The target is an mRNA interferase from Bacillales, and the sequence here may be one domain of it: MKRGDVYLADLSPVKGSEQGGKRPVVIIQNNTGNKYSPTVIVAAITGKINKAKIPTHVEIDADTYHLDMDSVILLEQIRTIDKKRLLERLTNLSEEKMKEVDNALAISVDLHPLT
The binder is an antibody Fv, heavy and light chains each numbered straight along the sequence, and it starts as: VH: QVQLQESGPGLVKPSETLSLTCTVSGGVVDYPFRYWGWIRQPPGKGLEWIGSILGNGKTDYNPSLKSRVTISVDTSKNQFSLKMNSMTAADTAVYYCARILRTRSKKLGGRISVKVLYWGQGTLVTVSS VL: QSALTQPPSVSGAPGQRVAISCTGSSANVGGSIIVHWYQQLPRTAPKLLIYGNSKRPSGVPDRFSGSQSGTSASLVITGLQPEDEADYFCQSYDGSLNVIVFGTGTKVTVL

The two are predicted to dock like this:
């Protein structure tokens, strides 16, 4: 498991307005944490691509990444989950796509480059 | 990492029903956007698609076989199955279960791409008295 | 007739180039066909080799290439290796009949 991998994850059970069920997520945790931690930090992926474009959203092409439909990574929807919630590795994102993810994540959590 | 394993009888008598099961490991059958399928290959011959099923149970069948084919899922066992009635010698083949990827993408100009992403190892089914 | 026709066999010496045609009968409506290719090594299951006419999955050598024009597709193997001896199948989807269609298959022999 590495940063940039996309997994199908089981996010159930949930309460209230939380998103549940089986859905794709991308691993955004550093690879030291991915190796040693029982938990992983992920961003949700949705097939609902008709939303207005915002800077925390990253589009991923279904044909390029072997997905069933064009999808959007939601860097404003991050969770820490137990690795047992990861069901299946679906694909991995390119270095170029992960640069887009990094930028969107920094915007989402209001981080600025230090150098 | 997705692995598919066929199981079922290797010998079926004429006029009887073939029943095969595909066990999925490293992958999830209980996901509604994912296709699973059955493909067969008579010895020394080409490949024939039998049918496909979505994780939610919706099916598509080869029109030439539709009248005698049923494909089903068992999400609790992470399996899907094939039943084929009225078997004849012409149905002798290696039967493969498959992970089928049906892709709709803007880069495809709205066209649908359907490909077999992963294949099972195959099981020979012989129809003989 | 939703059929994809391939030559029954092609052969070449190690290092040479071979090409396999895949020809459909007017199955496409006003547009280009989308073709996938599978390699079947002796006594094994097929494996995805080329998808979307020309794209290679991870682990497939770049000596395998695919192309498409009209209702025809082609698989080319350059630098032919002994391990390339296998059966090769093209495959498309007929959206009007809602069926998956495999080509007739081509046996590649390395001399």
Nothing here has been measured in a lab: the structures are modelled, and each effect is called from how favorably a structure prediction model rates the interface.

The first round brings two heavy-chain replacements, p.Gly26Thr/p.Thr103Ser. Our model estimates that the pair diminishes binding, so the starting design stays the working design. Gly26, in CDR-H1, only grazes the target's Glu88, and Thr26 finds no lasting partner at all. Thr103, in CDR-H3, rests against the target's Ala62 while its side chain hydrogen-bonds to the backbone of Leu67. Ser103 keeps that hydrogen bond but leaves Ala62 for Asp68. Serine lacks threonine's methyl group, which probably leaves it less to offer Ala62. New contacts to Leu67 and Asp63 appear elsewhere in CDR-H3, and they don't rescue the prediction.

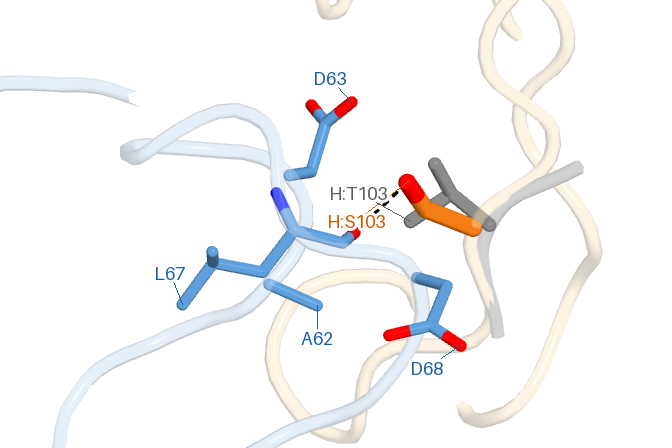
Heavy p.Thr103Ser in close-up, with the old side chain gray, the new one orange, and the target's Ala62, Asp63, Leu67 and Asp68 blue. Only one of the repeated predictions is pictured each time, with dashes for its possible hydrogen bonds; the text counts only contacts that most of the models share.

Next we stay in CDR-H1 of the heavy chain, with p.Tyr31Thr/p.Phe33Tyr. The thing to know about this pair is that it is predicted to strengthen the interaction with the target, and it becomes the working design. Tyr31 lies over the target's Leu8 and Lys22; the smaller Thr31 keeps only Leu8. Phe33 sits against Met69, while Tyr33 settles against Asp68. A tyrosine, with its hydroxyl, is likely more at ease beside a charged aspartate than a phenylalanine is. Meanwhile heavy Arg99 picks up a salt bridge with Glu88. The two replacements arrive together, so we can't say which one matters more.

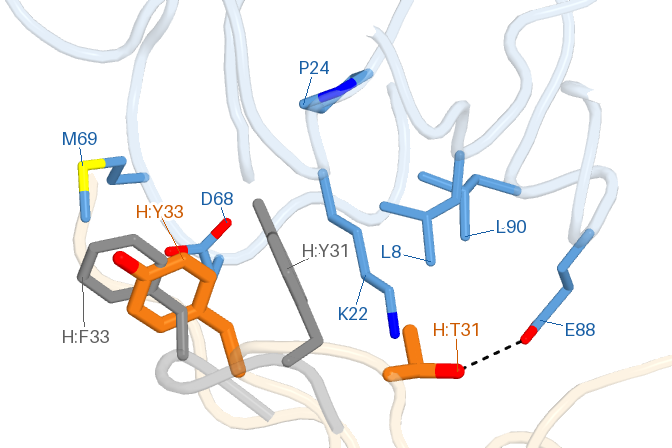
Heavy p.Tyr31Thr/p.Phe33Tyr in close-up, with the target's Leu8, Lys22, Pro24, Asp68, Met69, Glu88 and Leu90.

Now CDR-H3, heavy p.Thr103Tyr/p.Lys107Asp. The effect on predicted binding is detrimental, and the working design stands. Tyr103 still leans on the target's Ala62 and Asp63, but its hydrogen bond moves from the backbone of Leu67 to Asp63. Position 107 changes sign: Lys107 lies along Asp61, and Asp107 puts a negative charge near both Asp61 and Asp63. Like charges repel, so that is a plausible part of the loss. The salt bridge from heavy Arg99 to Glu88 also disappears, as does the backbone pairing of heavy Arg104 with Asp68.

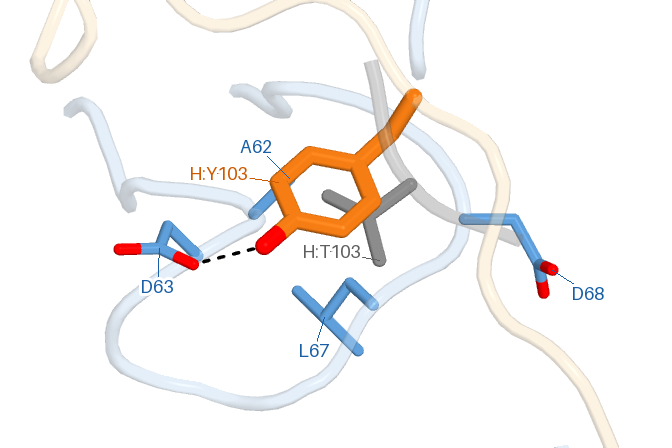
Heavy p.Thr103Tyr in close-up, with the target's Ala62, Asp63, Leu67 and Asp68.

The following round touches both chains: heavy p.Leu101Ile and light p.Gly52Asn. Our model estimates that together they diminish binding, and neither is carried forward. In CDR-H3, Leu101 packs against the target's His66 and Leu67; Ile101 retains just a faint touch on His66. Isoleucine is as greasy as leucine but branches closer to the backbone, so shape may be the issue. In CDR-L2, light Asn52 actually gains a hydrogen bond to the backbone of Asp63, where Gly52 had only brushed that residue. An added hydrogen bond doesn't guarantee a better prediction.

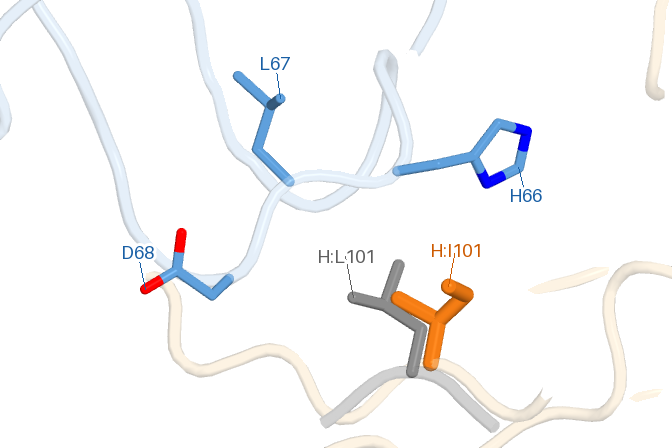
Heavy p.Leu101Ile in close-up, with the target's His66, Leu67 and Asp68.

We return to the same heavy-chain leucine, with a CDR-H1 partner: p.Tyr33His/p.Leu101Val. The thing to know about this pair is that it is predicted to weaken the interaction with the target, and by a wide margin, so it is dropped. His33 holds on to the target's Asp68 and even adds Met69. Val101, though, makes only slight contact with His66, Leu67 and Asp68, where Leu101 had packed firmly on the first two. Valine is shorter, which probably costs it reach. Heavy Arg99 again loses Glu88, and the round can't divide the blame between the two positions.

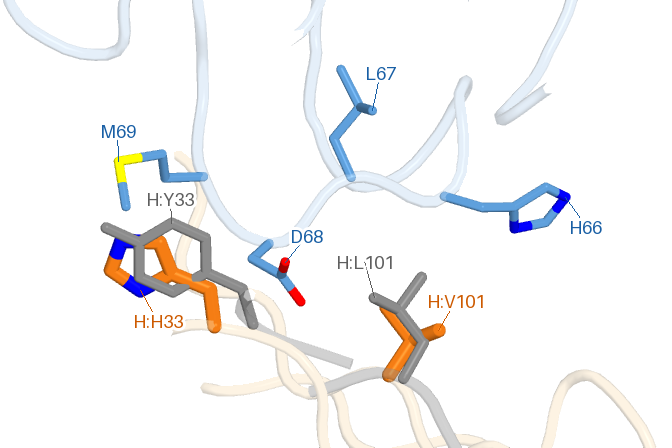
Heavy p.Leu101Val/p.Tyr33His in close-up, with the target's His66, Leu67, Asp68 and Met69.

Here is another heavy-chain pair, p.Arg34Phe/p.Lys115Arg. Its effect on predicted binding is favorable, and this becomes the working design. In CDR-H1, the side chain of Arg34 hydrogen-bonds to the backbone of the target's His66; Phe34 gives that up and packs on Leu90 instead. A greasy ring against a leucine is a natural match, which may help. In CDR-H3, Lys115 lies against His66, and Arg115 hydrogen-bonds to it. Around them, heavy Tyr33 spreads onto Arg23 and Pro24. Which replacement does more remains open.

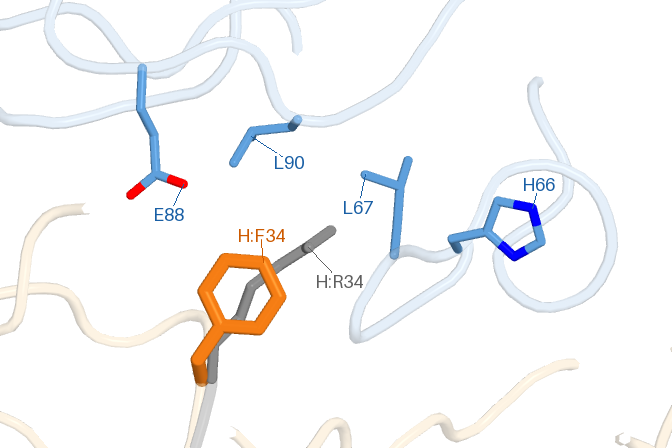
Heavy p.Arg34Phe in close-up, with the target's His66, Leu67, Glu88 and Leu90.

Back in CDR-H3, the heavy chain takes p.Thr103Pro/p.Ser105His. Our model estimates that this greatly diminishes binding, and the working design is unchanged. Thr103 has its Ala62 contact and its hydrogen bond to the backbone of Leu67; Pro103 merely skims Leu67 and Asp68. Ser105 hydrogen-bonds to the target's Asp61 and Asp70, and His105 holds nothing steadily. Proline has no hydroxyl to replace threonine's, so that hydrogen bond has to go. The neighbors suffer too: heavy Lys106 loses its backbone hydrogen bond to Asp70, and Lys107 loses both Asp61 and Thr64.

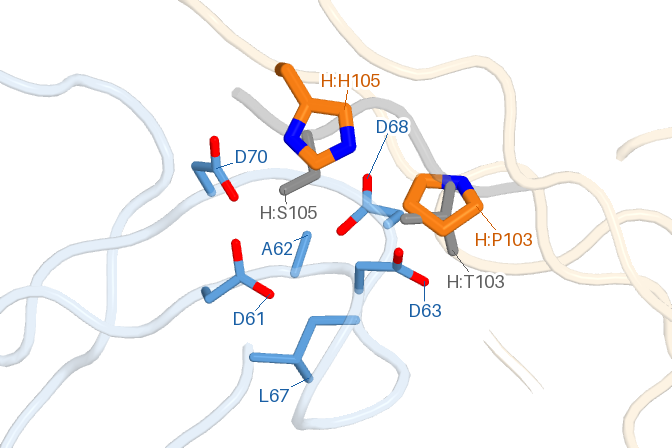
Heavy p.Ser105His/p.Thr103Pro in close-up, with the target's Asp61, Ala62, Asp63, Leu67, Asp68 and Asp70.

The next round pairs heavy p.Arg102Lys with light p.Lys55Tyr. The thing to know about the combination is that it is predicted to weaken the interaction with the target, so we leave it behind. In CDR-H3, Arg102 and Lys102 look alike, each just grazing the target's Asp68. The visible change is in CDR-L2, where light Lys55 forms a salt bridge with Asp63 and Tyr55 only brushes it. Tyrosine carries no positive charge to answer the aspartate, which likely matters, though the round doesn't test light 55 alone.

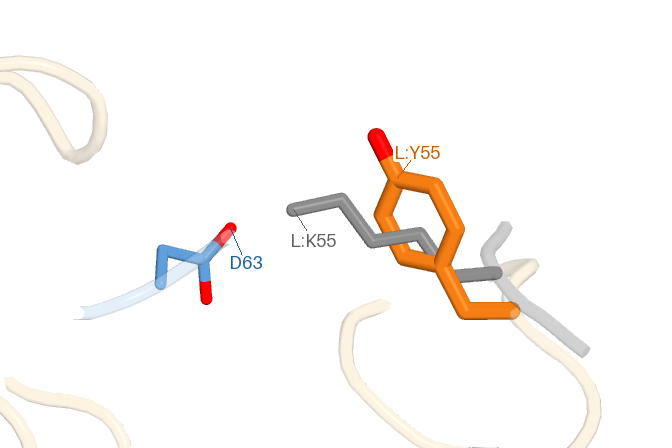
Light p.Lys55Tyr in close-up, with the target's Asp63.

Now for heavy p.Tyr33Trp/p.Leu101Arg. The effect on predicted binding is strongly detrimental, and the working design holds. Tyr33 touches the target's Leu8, Arg23, Pro24 and Asp68; the bulkier Trp33 keeps Pro24 and Asp68, adds Leu67, and gives up Leu8 and Arg23. Arg101 packs on His66 just as Leu101 does. Perhaps a charged side chain is a poor substitute for a greasy one there, but the contacts alone don't account for so large a drop.

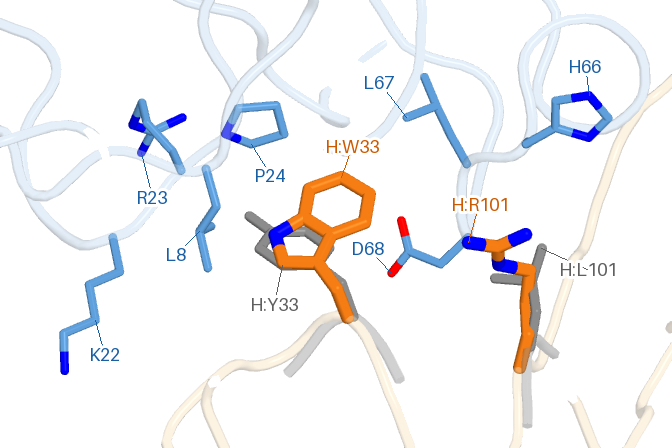
Heavy p.Tyr33Trp/p.Leu101Arg in close-up, with the target's Leu8, Lys22, Arg23, Pro24, His66, Leu67 and Asp68.

Two neighboring lysines of CDR-H3 change next, heavy p.Lys106Arg/p.Lys107Glu. Our model estimates that the pair diminishes binding, and it isn't kept. On paper Arg106 looks generous: it retains the backbone hydrogen bond to the target's Asp70 and adds salt bridges with Glu59 and Asp70. Glu107 also keeps its predecessor's contacts with Asp61 and Thr64, but it places a negative charge close to Asp61 and Asp63. As with Asp107 earlier, repulsion is the likely problem.

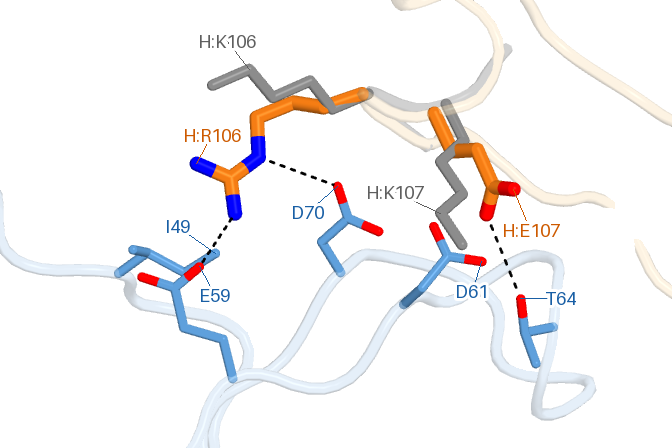
Heavy p.Lys107Glu/p.Lys106Arg in close-up, with the target's Ile49, Glu59, Asp61, Thr64 and Asp70.

Position 107 comes up again, now with a light-chain partner: heavy p.Lys107Ser and light p.Pro57Gln. The thing to know about this pair is that it is predicted to strengthen the interaction with the target, and it becomes the working design. Ser107 trades the lysine's contacts with Asp61 and Thr64 for a hydrogen bond to Asp61. It is small, polar and uncharged, so it can plausibly meet an aspartate without repelling it. In CDR-L2, light Pro57 has no steady contact, while Gln57 hydrogen-bonds to His66. Heavy Arg115 also gains a salt bridge with Asp63 and a hydrogen bond to its backbone. The credit stays shared.

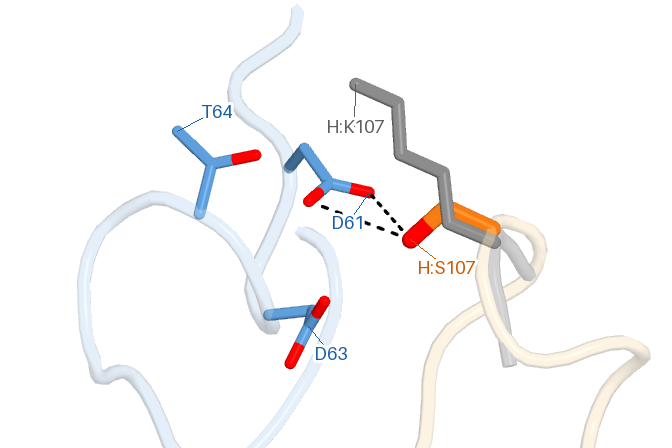
Heavy p.Lys107Ser in close-up, with the target's Asp61, Asp63 and Thr64.

Then heavy p.Leu101Tyr/p.Arg115Asn, both in CDR-H3. The effect on predicted binding is severely detrimental, and neither goes forward. Leu101 now packs on the target's His66, Leu67 and Asp68, and Tyr101 keeps only His66. Arg115 holds Asp63 and His66, and Asn115 holds neither. Asparagine is shorter and uncharged, so it likely can't stand in for that arginine. Heavy Val28 loses its backbone hydrogen bond to Glu88 as well.

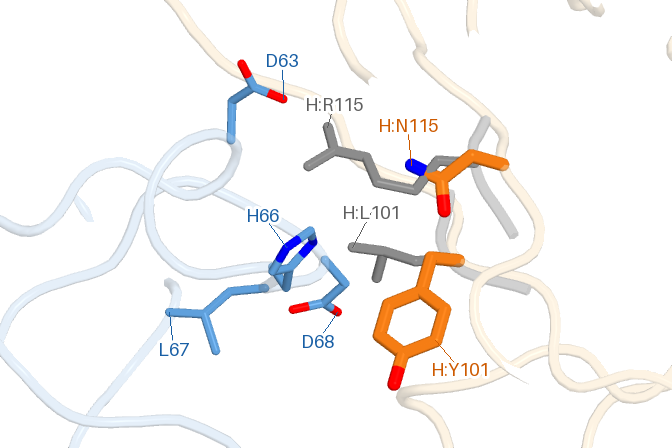
Heavy p.Leu101Tyr/p.Arg115Asn in close-up, with the target's Asp63, His66, Leu67 and Asp68.

Consider heavy p.Thr103Val/p.Lys106Arg. Our model estimates that this doesn't change binding, and the working design stays put. Val103 loses the hydrogen bond to the backbone of the target's Leu67, yet still packs on Ala62 and adds Asp63. Its greasy surface may make up for the missing hydroxyl. Arg106 preserves the backbone hydrogen bond to Asp70.

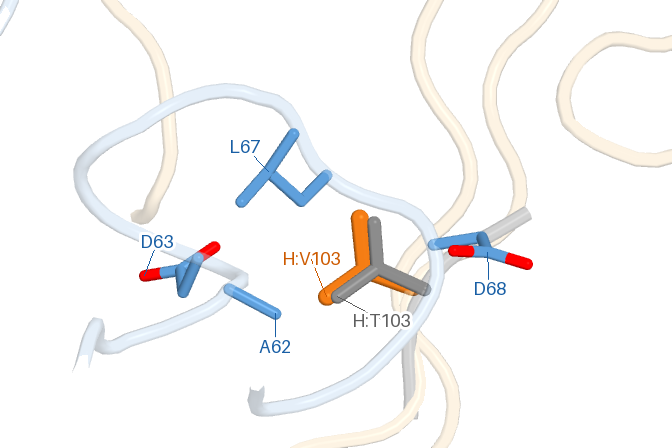
Heavy p.Thr103Val in close-up beside Arg106, with the target's Ala62, Asp63, Leu67 and Asp68.

The next pair is heavy p.Arg115Tyr and light p.Gln57Pro. The thing to know about it is that it is predicted to weaken the interaction with the target a great deal, so it is set aside. Tyr115 still hydrogen-bonds to His66 and packs on it, but Asp63 is lost, presumably because tyrosine has no positive charge. Light Pro57 gives up the hydrogen bond to His66, and light Tyr51 and Lys55 both come off Thr64.

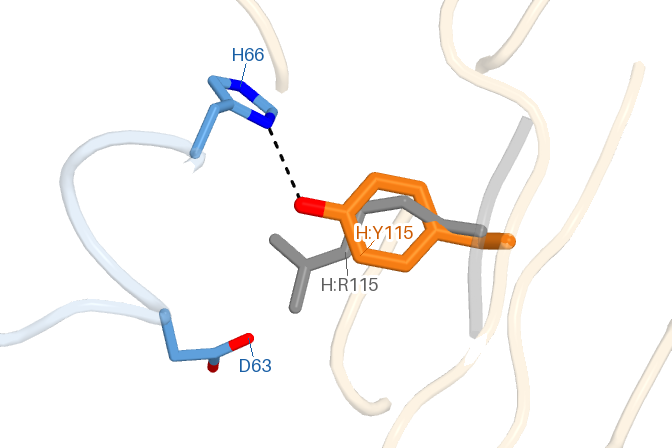
Heavy p.Arg115Tyr in close-up, with the target's Asp63 and His66.

Heavy p.Thr103Val comes back, this time with light p.Val29Ile. The effect on predicted binding is neutral, and nothing is carried forward. Val103 again exchanges the Leu67 hydrogen bond for packing on Ala62 and Asp63. Light position 29, in CDR-L1, has no steady target contact with either side chain, which fits the flat result.

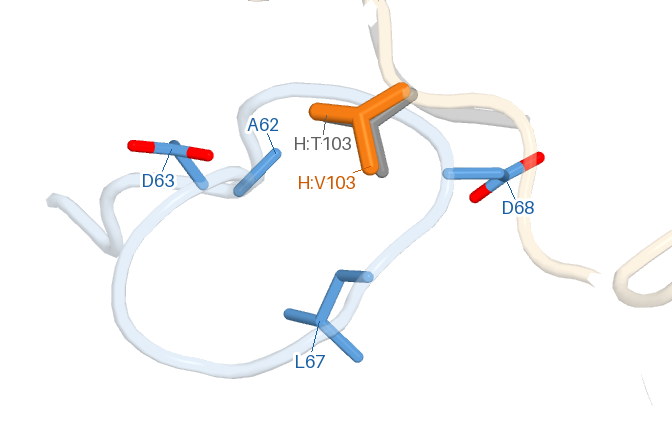
Heavy p.Thr103Val in the round with light p.Val29Ile, with the target's Ala62, Asp63, Leu67 and Asp68.

And heavy p.Thr103Val once more, with light p.Gly95Ser. Our model estimates no change in binding, and the working design remains. Val103 makes the same exchange, and light 95, in CDR-L3, stays clear of the target before and after.

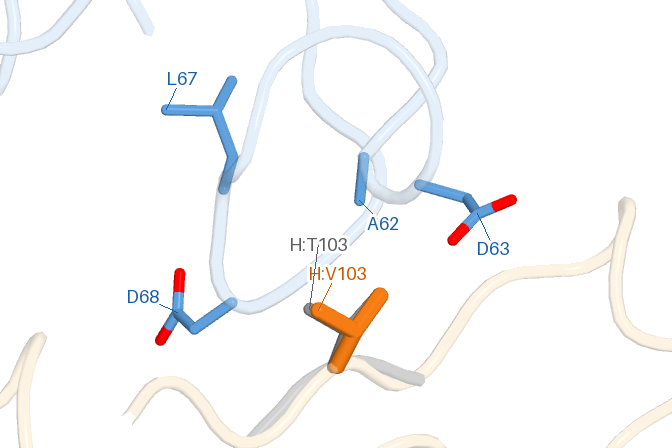
Heavy p.Thr103Val in the round with light p.Gly95Ser, with the target's Ala62, Asp63, Leu67 and Asp68.

So the best design overall is the one set by heavy p.Lys107Ser and light p.Pro57Gln, on top of heavy p.Tyr31Thr/p.Phe33Tyr/p.Arg34Phe/p.Lys115Arg. It is predicted to be far better than the start, and its sequence is: VH: QVQLQESGPGLVKPSETLSLTCTVSGGVVDTPYFYWGWIRQPPGKGLEWIGSILGNGKTDYNPSLKSRVTISVDTSKNQFSLKMNSMTAADTAVYYCARILRTRSKSLGGRISVRVLYWGQGTLVTVSS VL: QSALTQPPSVSGAPGQRVAISCTGSSANVGGSIIVHWYQQLPRTAPKLLIYGNSKRQSGVPDRFSGSQSGTSASLVITGLQPEDEADYFCQSYDGSLNVIVFGTGTKVTVL

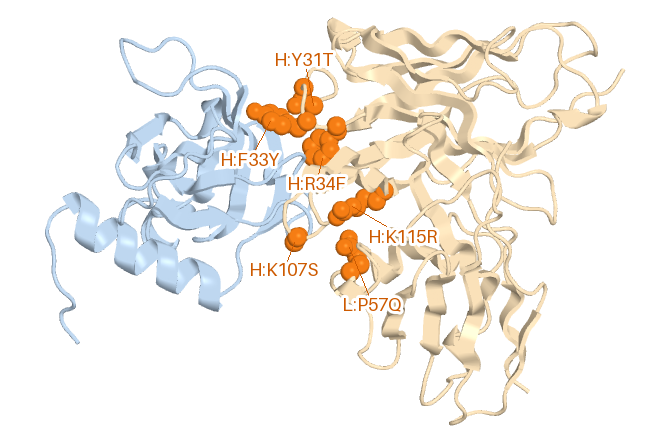
The whole final complex, target pale blue and binder pale orange, with the side chains that differ from the start as orange spheres.

What does this target want, as far as the predictions go? They favor a binder that answers a strongly acidic surface while filling a few greasy spots. Heavy 101 seems to want leucine against His66 and Leu67: isoleucine, valine, arginine and tyrosine all appear in weaker designs, though always with a partner. Heavy 115 favors a long, positive arginine for Asp63 and His66, and light 55 a lysine for Asp63. Heavy 107 favors a small, neutral, polar serine; avoid acids there, beside Asp61 and Asp63. Heavy 103 accepts threonine or valine against Ala62, while serine, tyrosine and proline come with losses. Heavy 105 is best left as serine, facing Asp61 and Asp70. In CDR-H1, the predictions favor tyrosine at heavy 33 and phenylalanine at heavy 34, near Leu90, and light Gln57 adds a polar touch on His66. Most of these replacements were tried in pairs, so treat each as a lead to test alone, and then at the bench.